# Designing a nanobody against an Anaerococcus Se/S carrier protein-like target

Our target is a putative Se/S carrier protein-like domain-containing protein from Anaerococcus: MLGEDFVLFSFEKFEDPAAALDKLKNFDKARLIPLPPEIDAGCGYALRIREKDLTKALAILEESDYDGIFLMERDKNGRRVISSYVF

Our starting binder is a nanobody of 124 residues: EVQLVESGGGVVQPGGSLRLSCAASGFTFSEYVMYWYRQAAGIERELIASILNRGVIYYVDSVKGRFTISRDNSENTMYLQMNSLRAEDTGLYYCAAKRPKPSFSSGVSAMDYWGQGTLVTVSS

Modelled complex:
């Protein structure tokens, strides 16, 4: 069983992921990753955080800091599954 | 008109318990991430707990194991159960709400809402 689910933030502009990561620099396991092909966005990078940190991240990020929010989890076979985040 | 109204604050001895409530109106409660902040004298407002509908919950380390956040979407109310209270827990407790931008939504309001605060005093 995989340990943690992650949340991905998508972006429209290439400079926005680095700015968002800077706001979350103290978050454990937060980093930029190449945008997964499942996500259609203007920028080719996503910001990954642990799902358990999402509400804290949203208290720091403004709505203008990102474009979309996605859940990245593993199915029972260990395969990556990405879907729109349902609140 | 949006309202967040905190209640349940008061004076309690160390080791005691209080239950705070945050009653919400004027927005679709289930779509919002709900937060508790506290502000002690002379310091910045501190995020202490948060909850979203999917069950993702955060606590600051200083309250883990002592405080429990919960929400009741049918009553549009968030709660904070505070046990084993310490003098350091004294302060104004605020609820807040933020609507995150869903991946398929546009035109979502950028407004965050704040309650007025309820005072918790833990005195020896």
């Amino acid at each position: 069983m995989l340990g943690e689910d992650f949340v991905l933030f998508s972006f429209e502009k290439f400079e926005d992921p680095a700015a968002a990561l800077d706001k979350l620099k103290n978050f454990d396991k937060a980093r930029l990753i190449p945008l997964p092909p499942e996500i259609d966005a203007g920028c080719g990078y996503a910001l990954r955080i642990r799902e358990k940190d999402l509400t804290k991240a949203l208290a720091i990020l403004e709505e203008s800091d990102y474009d979309g929010i996605f859940l990245m989890e593993r199915d029972k076979n260990g395969r990556r599954v990405i879907s729109s985040y349902v609140f | 008109e949006v309202q967040l109204v905190e209640s349940g604050g008061g004076v309690v001895q160390p080791g005691g318990s209080l239950r705070l409530s945050c009653a919400a109106s004027g927005f679709t409660f289930s779509e919002y991430v709900m937060y508790w902040y506290r502000q002690a004298a002379g310091i910045e407002r501190e995020l202490i707990a948060s909850i979203l509908n999917r069950g993702v919950i955060y606590y600051v380390d200083s309250v883990k194991g002592r405080f429990t956040i919960s929400r009741d979407n049918s009553e549009n109310t968030m709660y904070l159960q505070m046990n084993s209270l310490r003098a350091e827990d004294t302060g104004l407790y605020y609820c807040a709400a933020k609507r995150p931008k869903p991946s398929f939504s546009s035109g979502v309001s950028a407004m965050d809402y704040w309650g007025q605060g309820t005072l918790v005093t833990v005195s020896s």

Numbering runs sequentially along each chain, without an antibody scheme. None of these binders has been made or assayed, so every structure and outcome is a prediction.

Let's look at the site. The nanobody's CDR1 and CDR2 loops meet a helical stretch of the target running from E51 to A59. Beside it lie the target's aromatic Y85 and F87, while CDR3 reaches toward its acidic E63 and D67. Each round mutates the best design so far, which we call the parent sequence.

Round 1. We begin with E to D at position 31 in CDR1 and S to E at position 109 in CDR3. Neither original residue touches the target steadily. The variant scores below the parent sequence and cannot be placed reliably on the target. The contacts don't explain why.

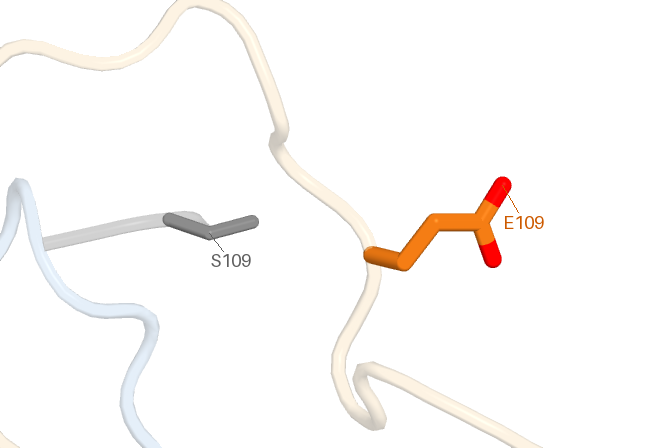
S to E at position 109, old side chain gray and new orange; target residues, blue in other close-ups, are too distant to draw. The close-ups each come from a single predicted structure, whose polar contacts are dashed; some don't hold up in repeat predictions, and the text doesn't count them.

Round 2. Next come V to S at position 33 in CDR1 and Y to D at position 58 in CDR2. The valine rests on target T55, the tyrosine on target K56. This pair comes out behind in the prediction, with no dependable pose. Aspartate might seem a natural partner for lysine, but both replacements remove nonpolar surface, which probably matters against this helix.

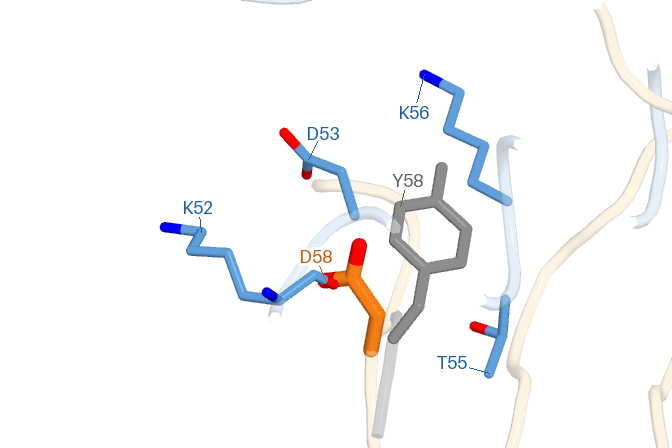
Y to D at position 58, beside target K52, T55 and K56.

Round 3. Now take R to M at position 54, K to A at position 98 and S to L at position 109. In CDR2, R54 forms a salt bridge with target E51 and a hydrogen bond with target Y85. In CDR3, K98 hydrogen-bonds to the target backbone at L58 and L61, while S109 has no steady partner. The result falls below the parent sequence, its placement uncertain. Methionine and alanine cannot supply those polar bonds, a plausible cost.

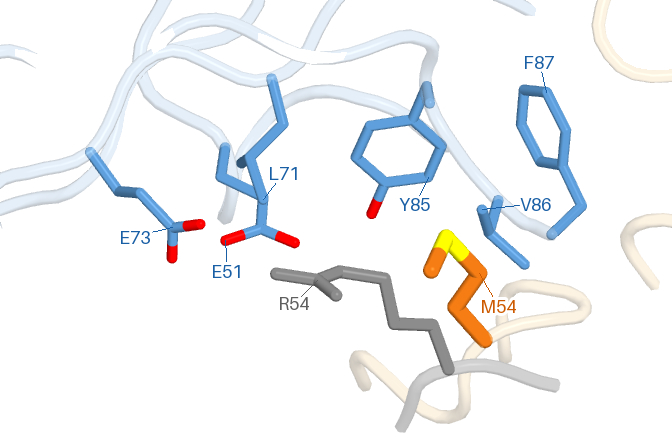
R to M at position 54, near target E51, Y85 and F87.

Round 4. These mutations are all in CDR2: L to N at position 52, R to M at position 54 and V to T at position 56. L52 lies against target L54, T55 and F87, R54 engages target E51 and Y85, and V56 covers target E51 and K52. The variant comes out behind, without a trustworthy pose. Making nonpolar contacts polar may hurt, as may losing the arginine.

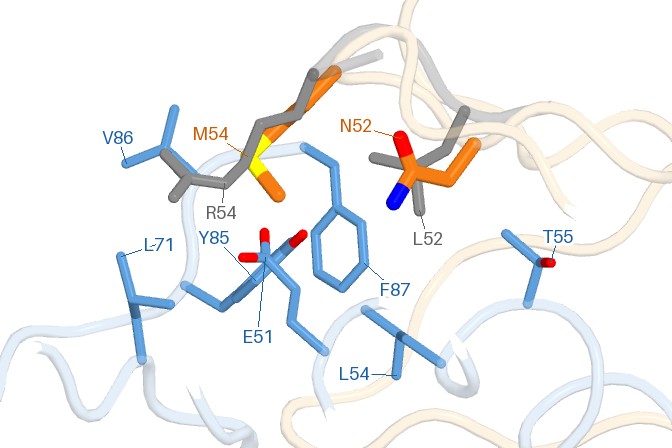
R to M at position 54 and L to N at position 52, with target E51, L54, T55 and F87.

Round 5. Within CDR3, we have A to S at position 110 and D to F at position 112, where neither old residue makes a lasting contact. The design scores above the parent sequence, and both mutations are carried forward. S110 sits against target E63 and hydrogen-bonds to it through the binder's backbone, while F112 rests on target A59. Binder S103 also gains a hydrogen bond to the backbone of target I69. The loop seems better seated, though we can't divide the credit.

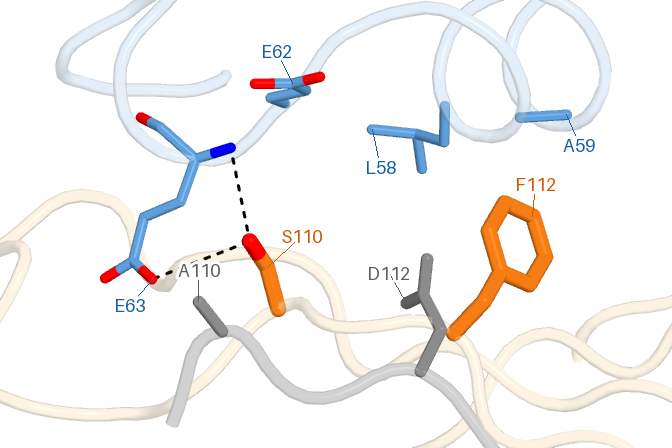
A to S at position 110 and D to F at position 112, near target A59 and E63.

Round 6. Consider Y to Q at position 35, P to Y at position 100 and F to I at position 112. Y35, in CDR1, lies on target T55 and A59 and hydrogen-bonds to their backbone. P100 touches target L58 and F87, and F112 touches target A59. The prediction puts this far behind, with no reliable placement. Glutamine may lack tyrosine's reach, or the new ring at 100 may crowd the interface.

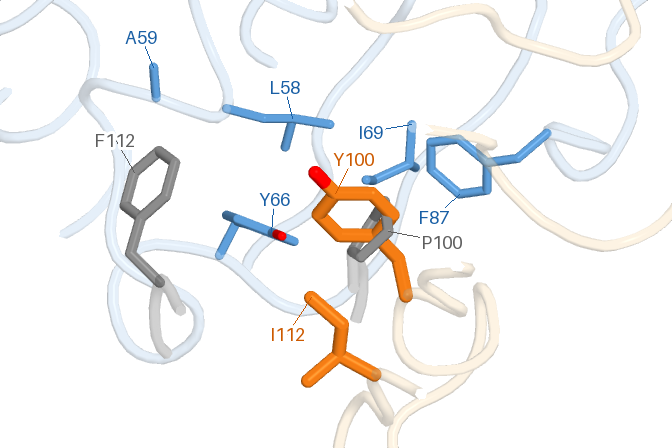
P to Y at position 100 and F to I at position 112, with target L58, A59 and F87.

Round 7. Here we have S to F at position 50, K to Y at position 98 and S to G at position 110. S50, in CDR2, hydrogen-bonds to target T55, K98 to the backbone of target L58 and L61, and S110 to target E63. The variant scores far below the parent sequence, and its pose is unresolved. Bulky rings probably fit poorly where serine and lysine make directed bonds.

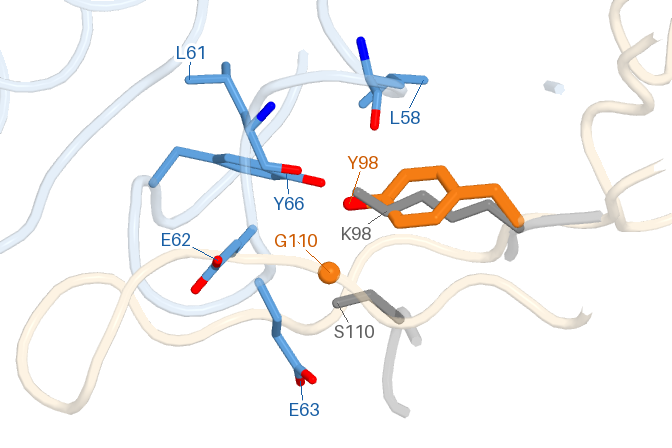
K to Y at position 98 and S to G at position 110, near target L58, L61 and E63.

Round 8. Back in CDR2, the mutations are S to V at position 50, R to F at position 54 and Y to N at position 58. S50 contacts target T55, R54 meets target E51, L71 and Y85, and Y58 leans on target K56. This comes out far behind, with no convincing complex. A hydroxyl, a charge and a packing ring disappear together, and any of these losses could contribute.

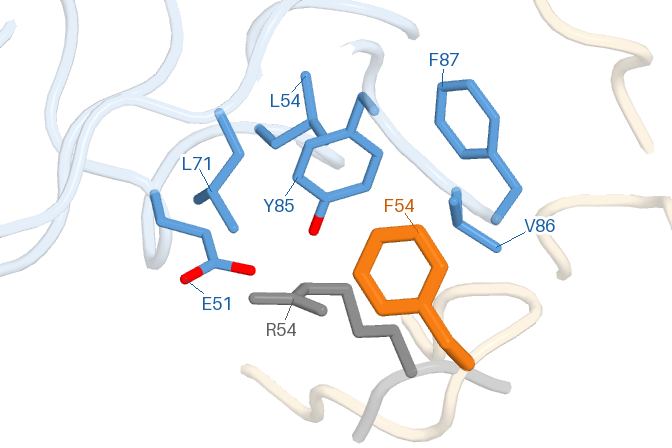
R to F at position 54, among target E51, L71 and Y85.

Round 9. We turn to a single mutation, F to P at position 112, whose ring rests on target A59. It scores below the parent sequence. Proline makes no lasting contact, and binder S103 loses its bond to target I69. That suggests phenylalanine helps position CDR3, although proline's restricted backbone could also disturb the loop.

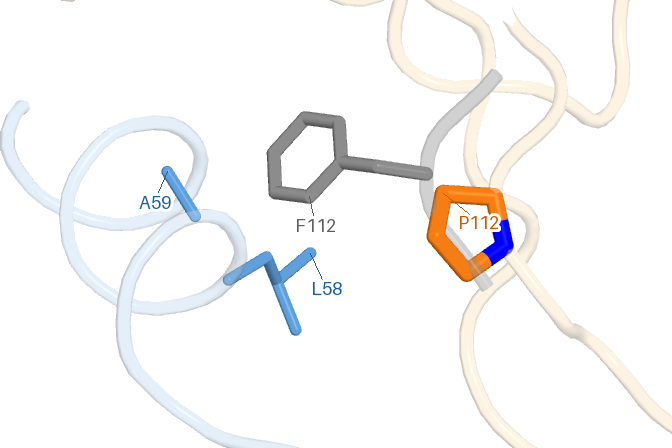
F to P at position 112, beside target L58 and A59.

Round 10. This round combines R to H at position 54, K to W at position 98 and F to Y at position 112. R54 contacts target E51, L71 and Y85, K98 bonds to the target backbone, and F112 covers target A59. The design lands far behind and has no dependable pose. Histidine and tryptophan are likely poor substitutes for long, flexible, positive side chains.

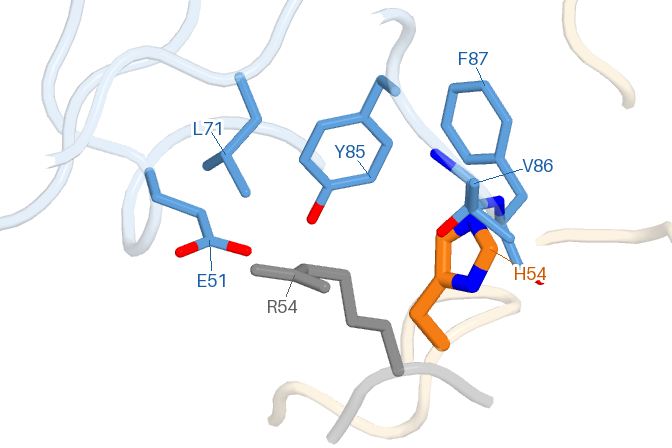
R to H at position 54, near target E51, L71 and Y85.

Round 11. Now comes G to R at position 55, a CDR2 residue without a steady target contact. It comes out ahead in the prediction and joins the parent sequence. R55 lies against target E51 and takes over the salt bridge from binder R54, while binder S50 and L52 stop packing against target T55. Position 55 may simply offer a better approach to the glutamate.

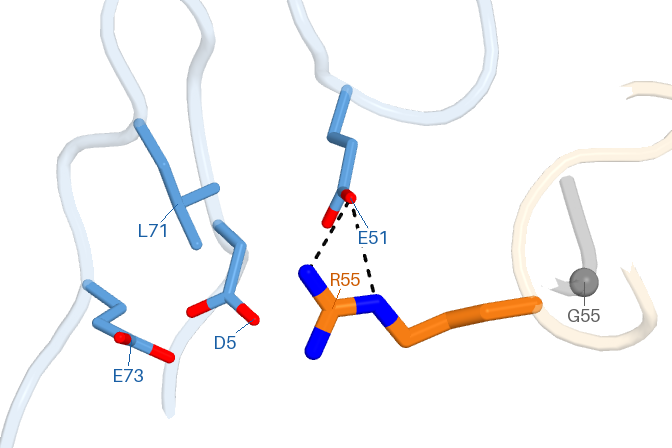
G to R at position 55, with target D5, E51, L71 and E73.

Round 12. What about S to Q at position 50, where serine hydrogen-bonds to target T55? This scores far below the parent sequence, and the binder can no longer be placed with confidence. Glutamine can hydrogen-bond too, so its extra length is the likely problem. The earlier variants carrying phenylalanine or valine here are consistent with a tight space.

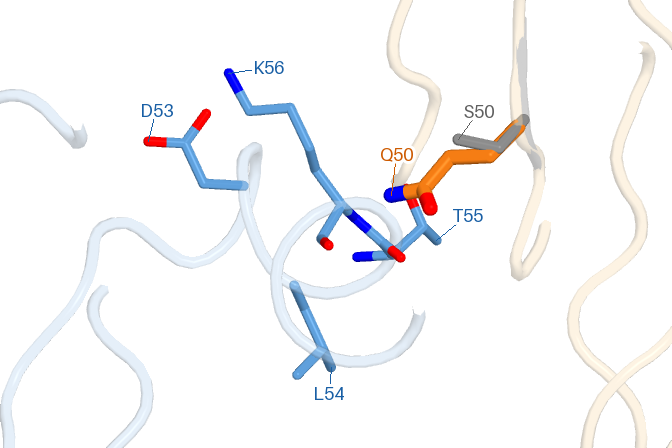
S to Q at position 50, beside target T55 and K56.

Round 13. Take V to A at position 56, P to G at position 102 and S to E at position 109. V56 covers target E51 and K52, P102 has no steady partner, and S109 only grazes target E63. The variant finishes far behind. A56 merely brushes the target, although binder L47 now meets target K56, N53 hydrogen-bonds to target Y85, and R55 pairs with target E73. These gains apparently cannot offset thinner packing, a looser loop or the added negative charge.

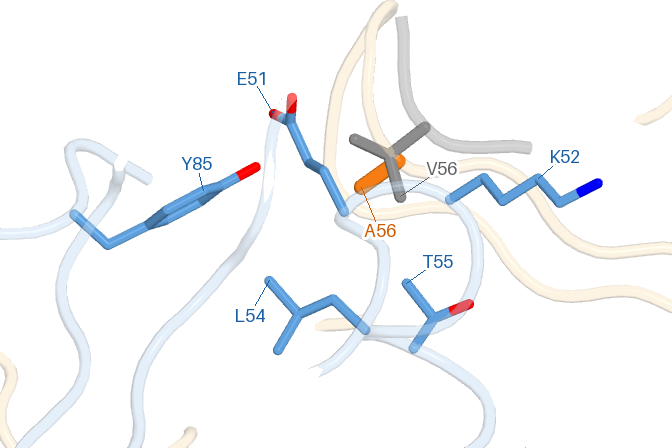
V to A at position 56, near target E51, K52 and T55.

Round 14. Next are L to D at position 52 and S to D at position 109. L52 now sits against target Y85 and F87, and S109 skims target E63. The pair scores far below the parent sequence, with an uncertain pose. Burying a carboxylate against aromatic rings is probably costly, and the other aspartate may repel target E63.

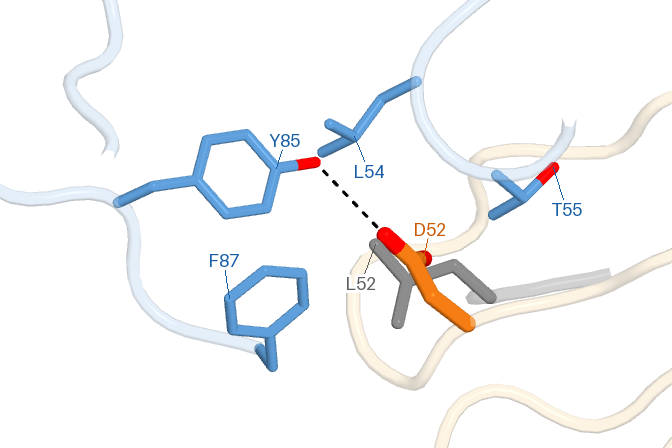
L to D at position 52, with target L54, T55, Y85 and F87.

Round 15. In CDR1 we have S to R at position 30, which has no stable contact with the target. The prediction comes out about level, so the parent sequence stays. The arginine finds no steady partner either, which likely explains the tie.

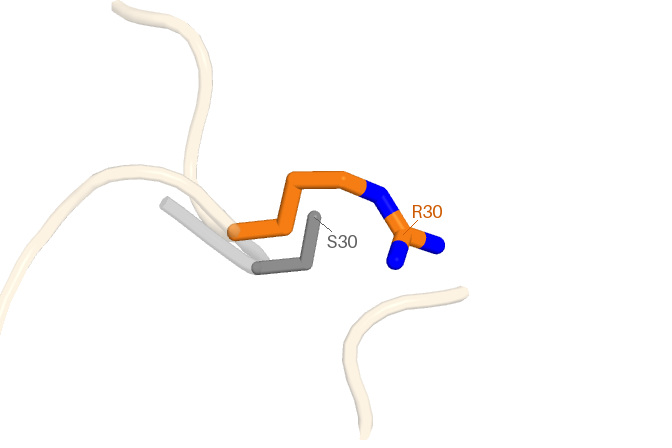
S to R at position 30, with no target residue near enough to draw.

Round 16. S to R at position 30 returns, alongside P to L at position 102 and F to P at position 104 in CDR3. None of the old residues touches the target steadily. This design comes out ahead, and all three mutations are kept. L102 forms a backbone-to-backbone hydrogen bond with I69 on a target strand and nestles against target I69, Y85 and F87. P104 rests on target D67, while R30 just brushes target F87. Binder E31 now meets target F87 too, and K101 adds a backbone hydrogen bond to target Y66 and a salt bridge with target D67. Since R30 alone changes little, the CDR3 pair probably drives the gain. Unlike proline, leucine has a backbone NH available for strand pairing.

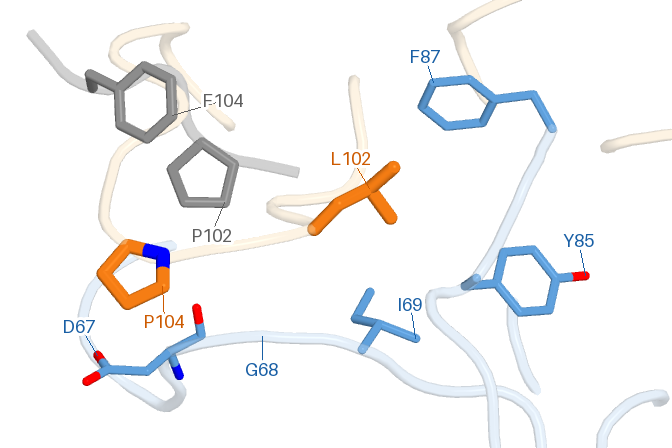
P to L at position 102 and F to P at position 104, along target D67, G68 and I69.

Round 17. Now we have L to F at position 52, K to W at position 101 and L to F at position 102. Both leucines touch target Y85 and F87, L102 also pairs with target I69, and K101 bonds to target E63, Y66 and D67. The variant scores far below the parent sequence, without a credible pose. The larger rings may overfill the site, and tryptophan cannot keep the salt bridge.

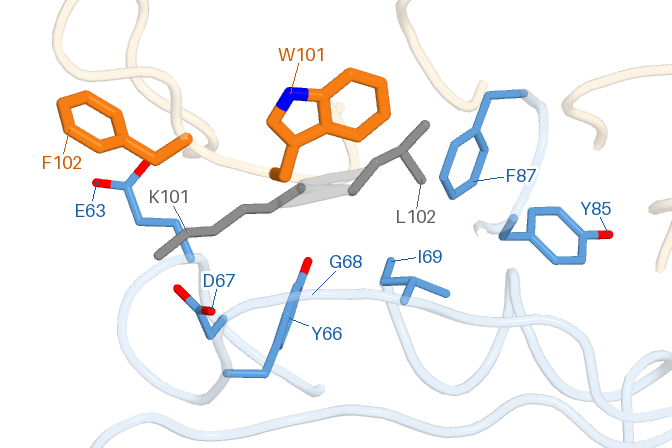
K to W at position 101 and L to F at position 102, near target Y66, D67 and I69.

Round 18. Consider V to H at position 33 and K to M at position 101. V33 rests on target T55, while K101 bonds to the backbone of target E63 and Y66 and pairs with target D67. This comes out far behind, its placement unresolved. Methionine resembles lysine in shape but lacks its charged tip, a likely loss, though histidine could also crowd the helix.

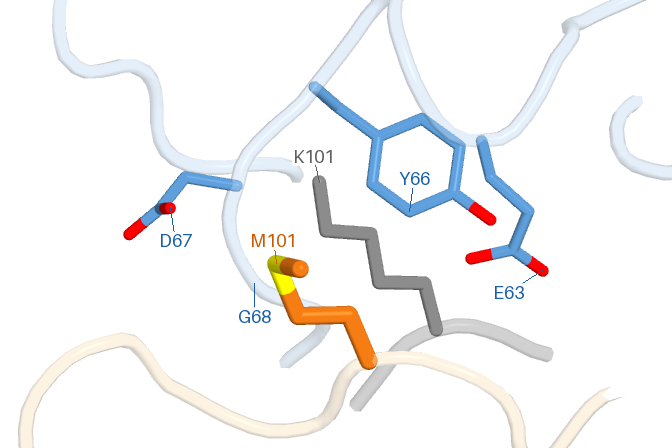
K to M at position 101, beside target E63, Y66 and D67.

The best design is therefore the one from round 16, which scores far above the start and has a confidently predicted interface. It carries the new residues R30, R55, L102, P104, S110 and F112.

Here is its sequence: EVQLVESGGGVVQPGGSLRLSCAASGFTFREYVMYWYRQAAGIERELIASILNRRVIYYVDSVKGRFTISRDNSENTMYLQMNSLRAEDTGLYYCAAKRPKLSPSSGVSSMFYWGQGTLVTVSS

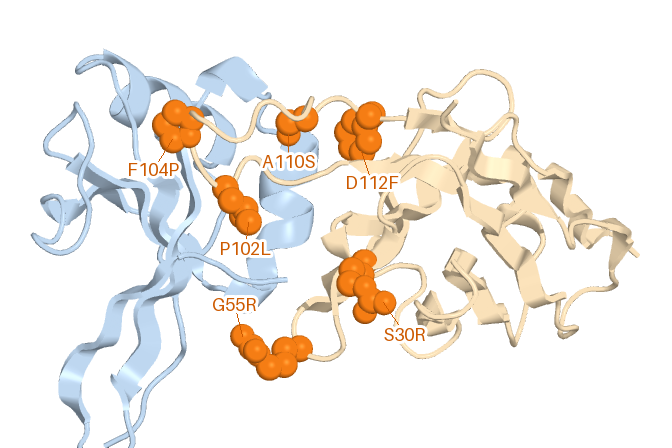
The whole final complex, target pale blue and binder pale orange, with side chains that differ from the start as orange spheres.

So what does this target want from a binder? Along its helix, the predictions favor a small serine at binder position 50 for target T55, an arginine at 55 for target E51, and a phenylalanine at 112 over target A59. Single mutations support each of these. Around them, binder V33, Y35, V56 and Y58 supply close packing, with Y35 also bonding to the target backbone.

The remaining preferences come from combined mutations and are less certain. The predictions favor leucines at 52 and 102 against target Y85 and F87, with the backbone at 102 pairing with target I69. They favor compact prolines at 100 and 104, and lysines at 98 and 101 to bond with the target backbone, the latter also pairing with target D67. They argue against enlarging position 50, putting polar residues at 52, shrinking 56, placing proline at 112, or trading those lysines for uncharged side chains.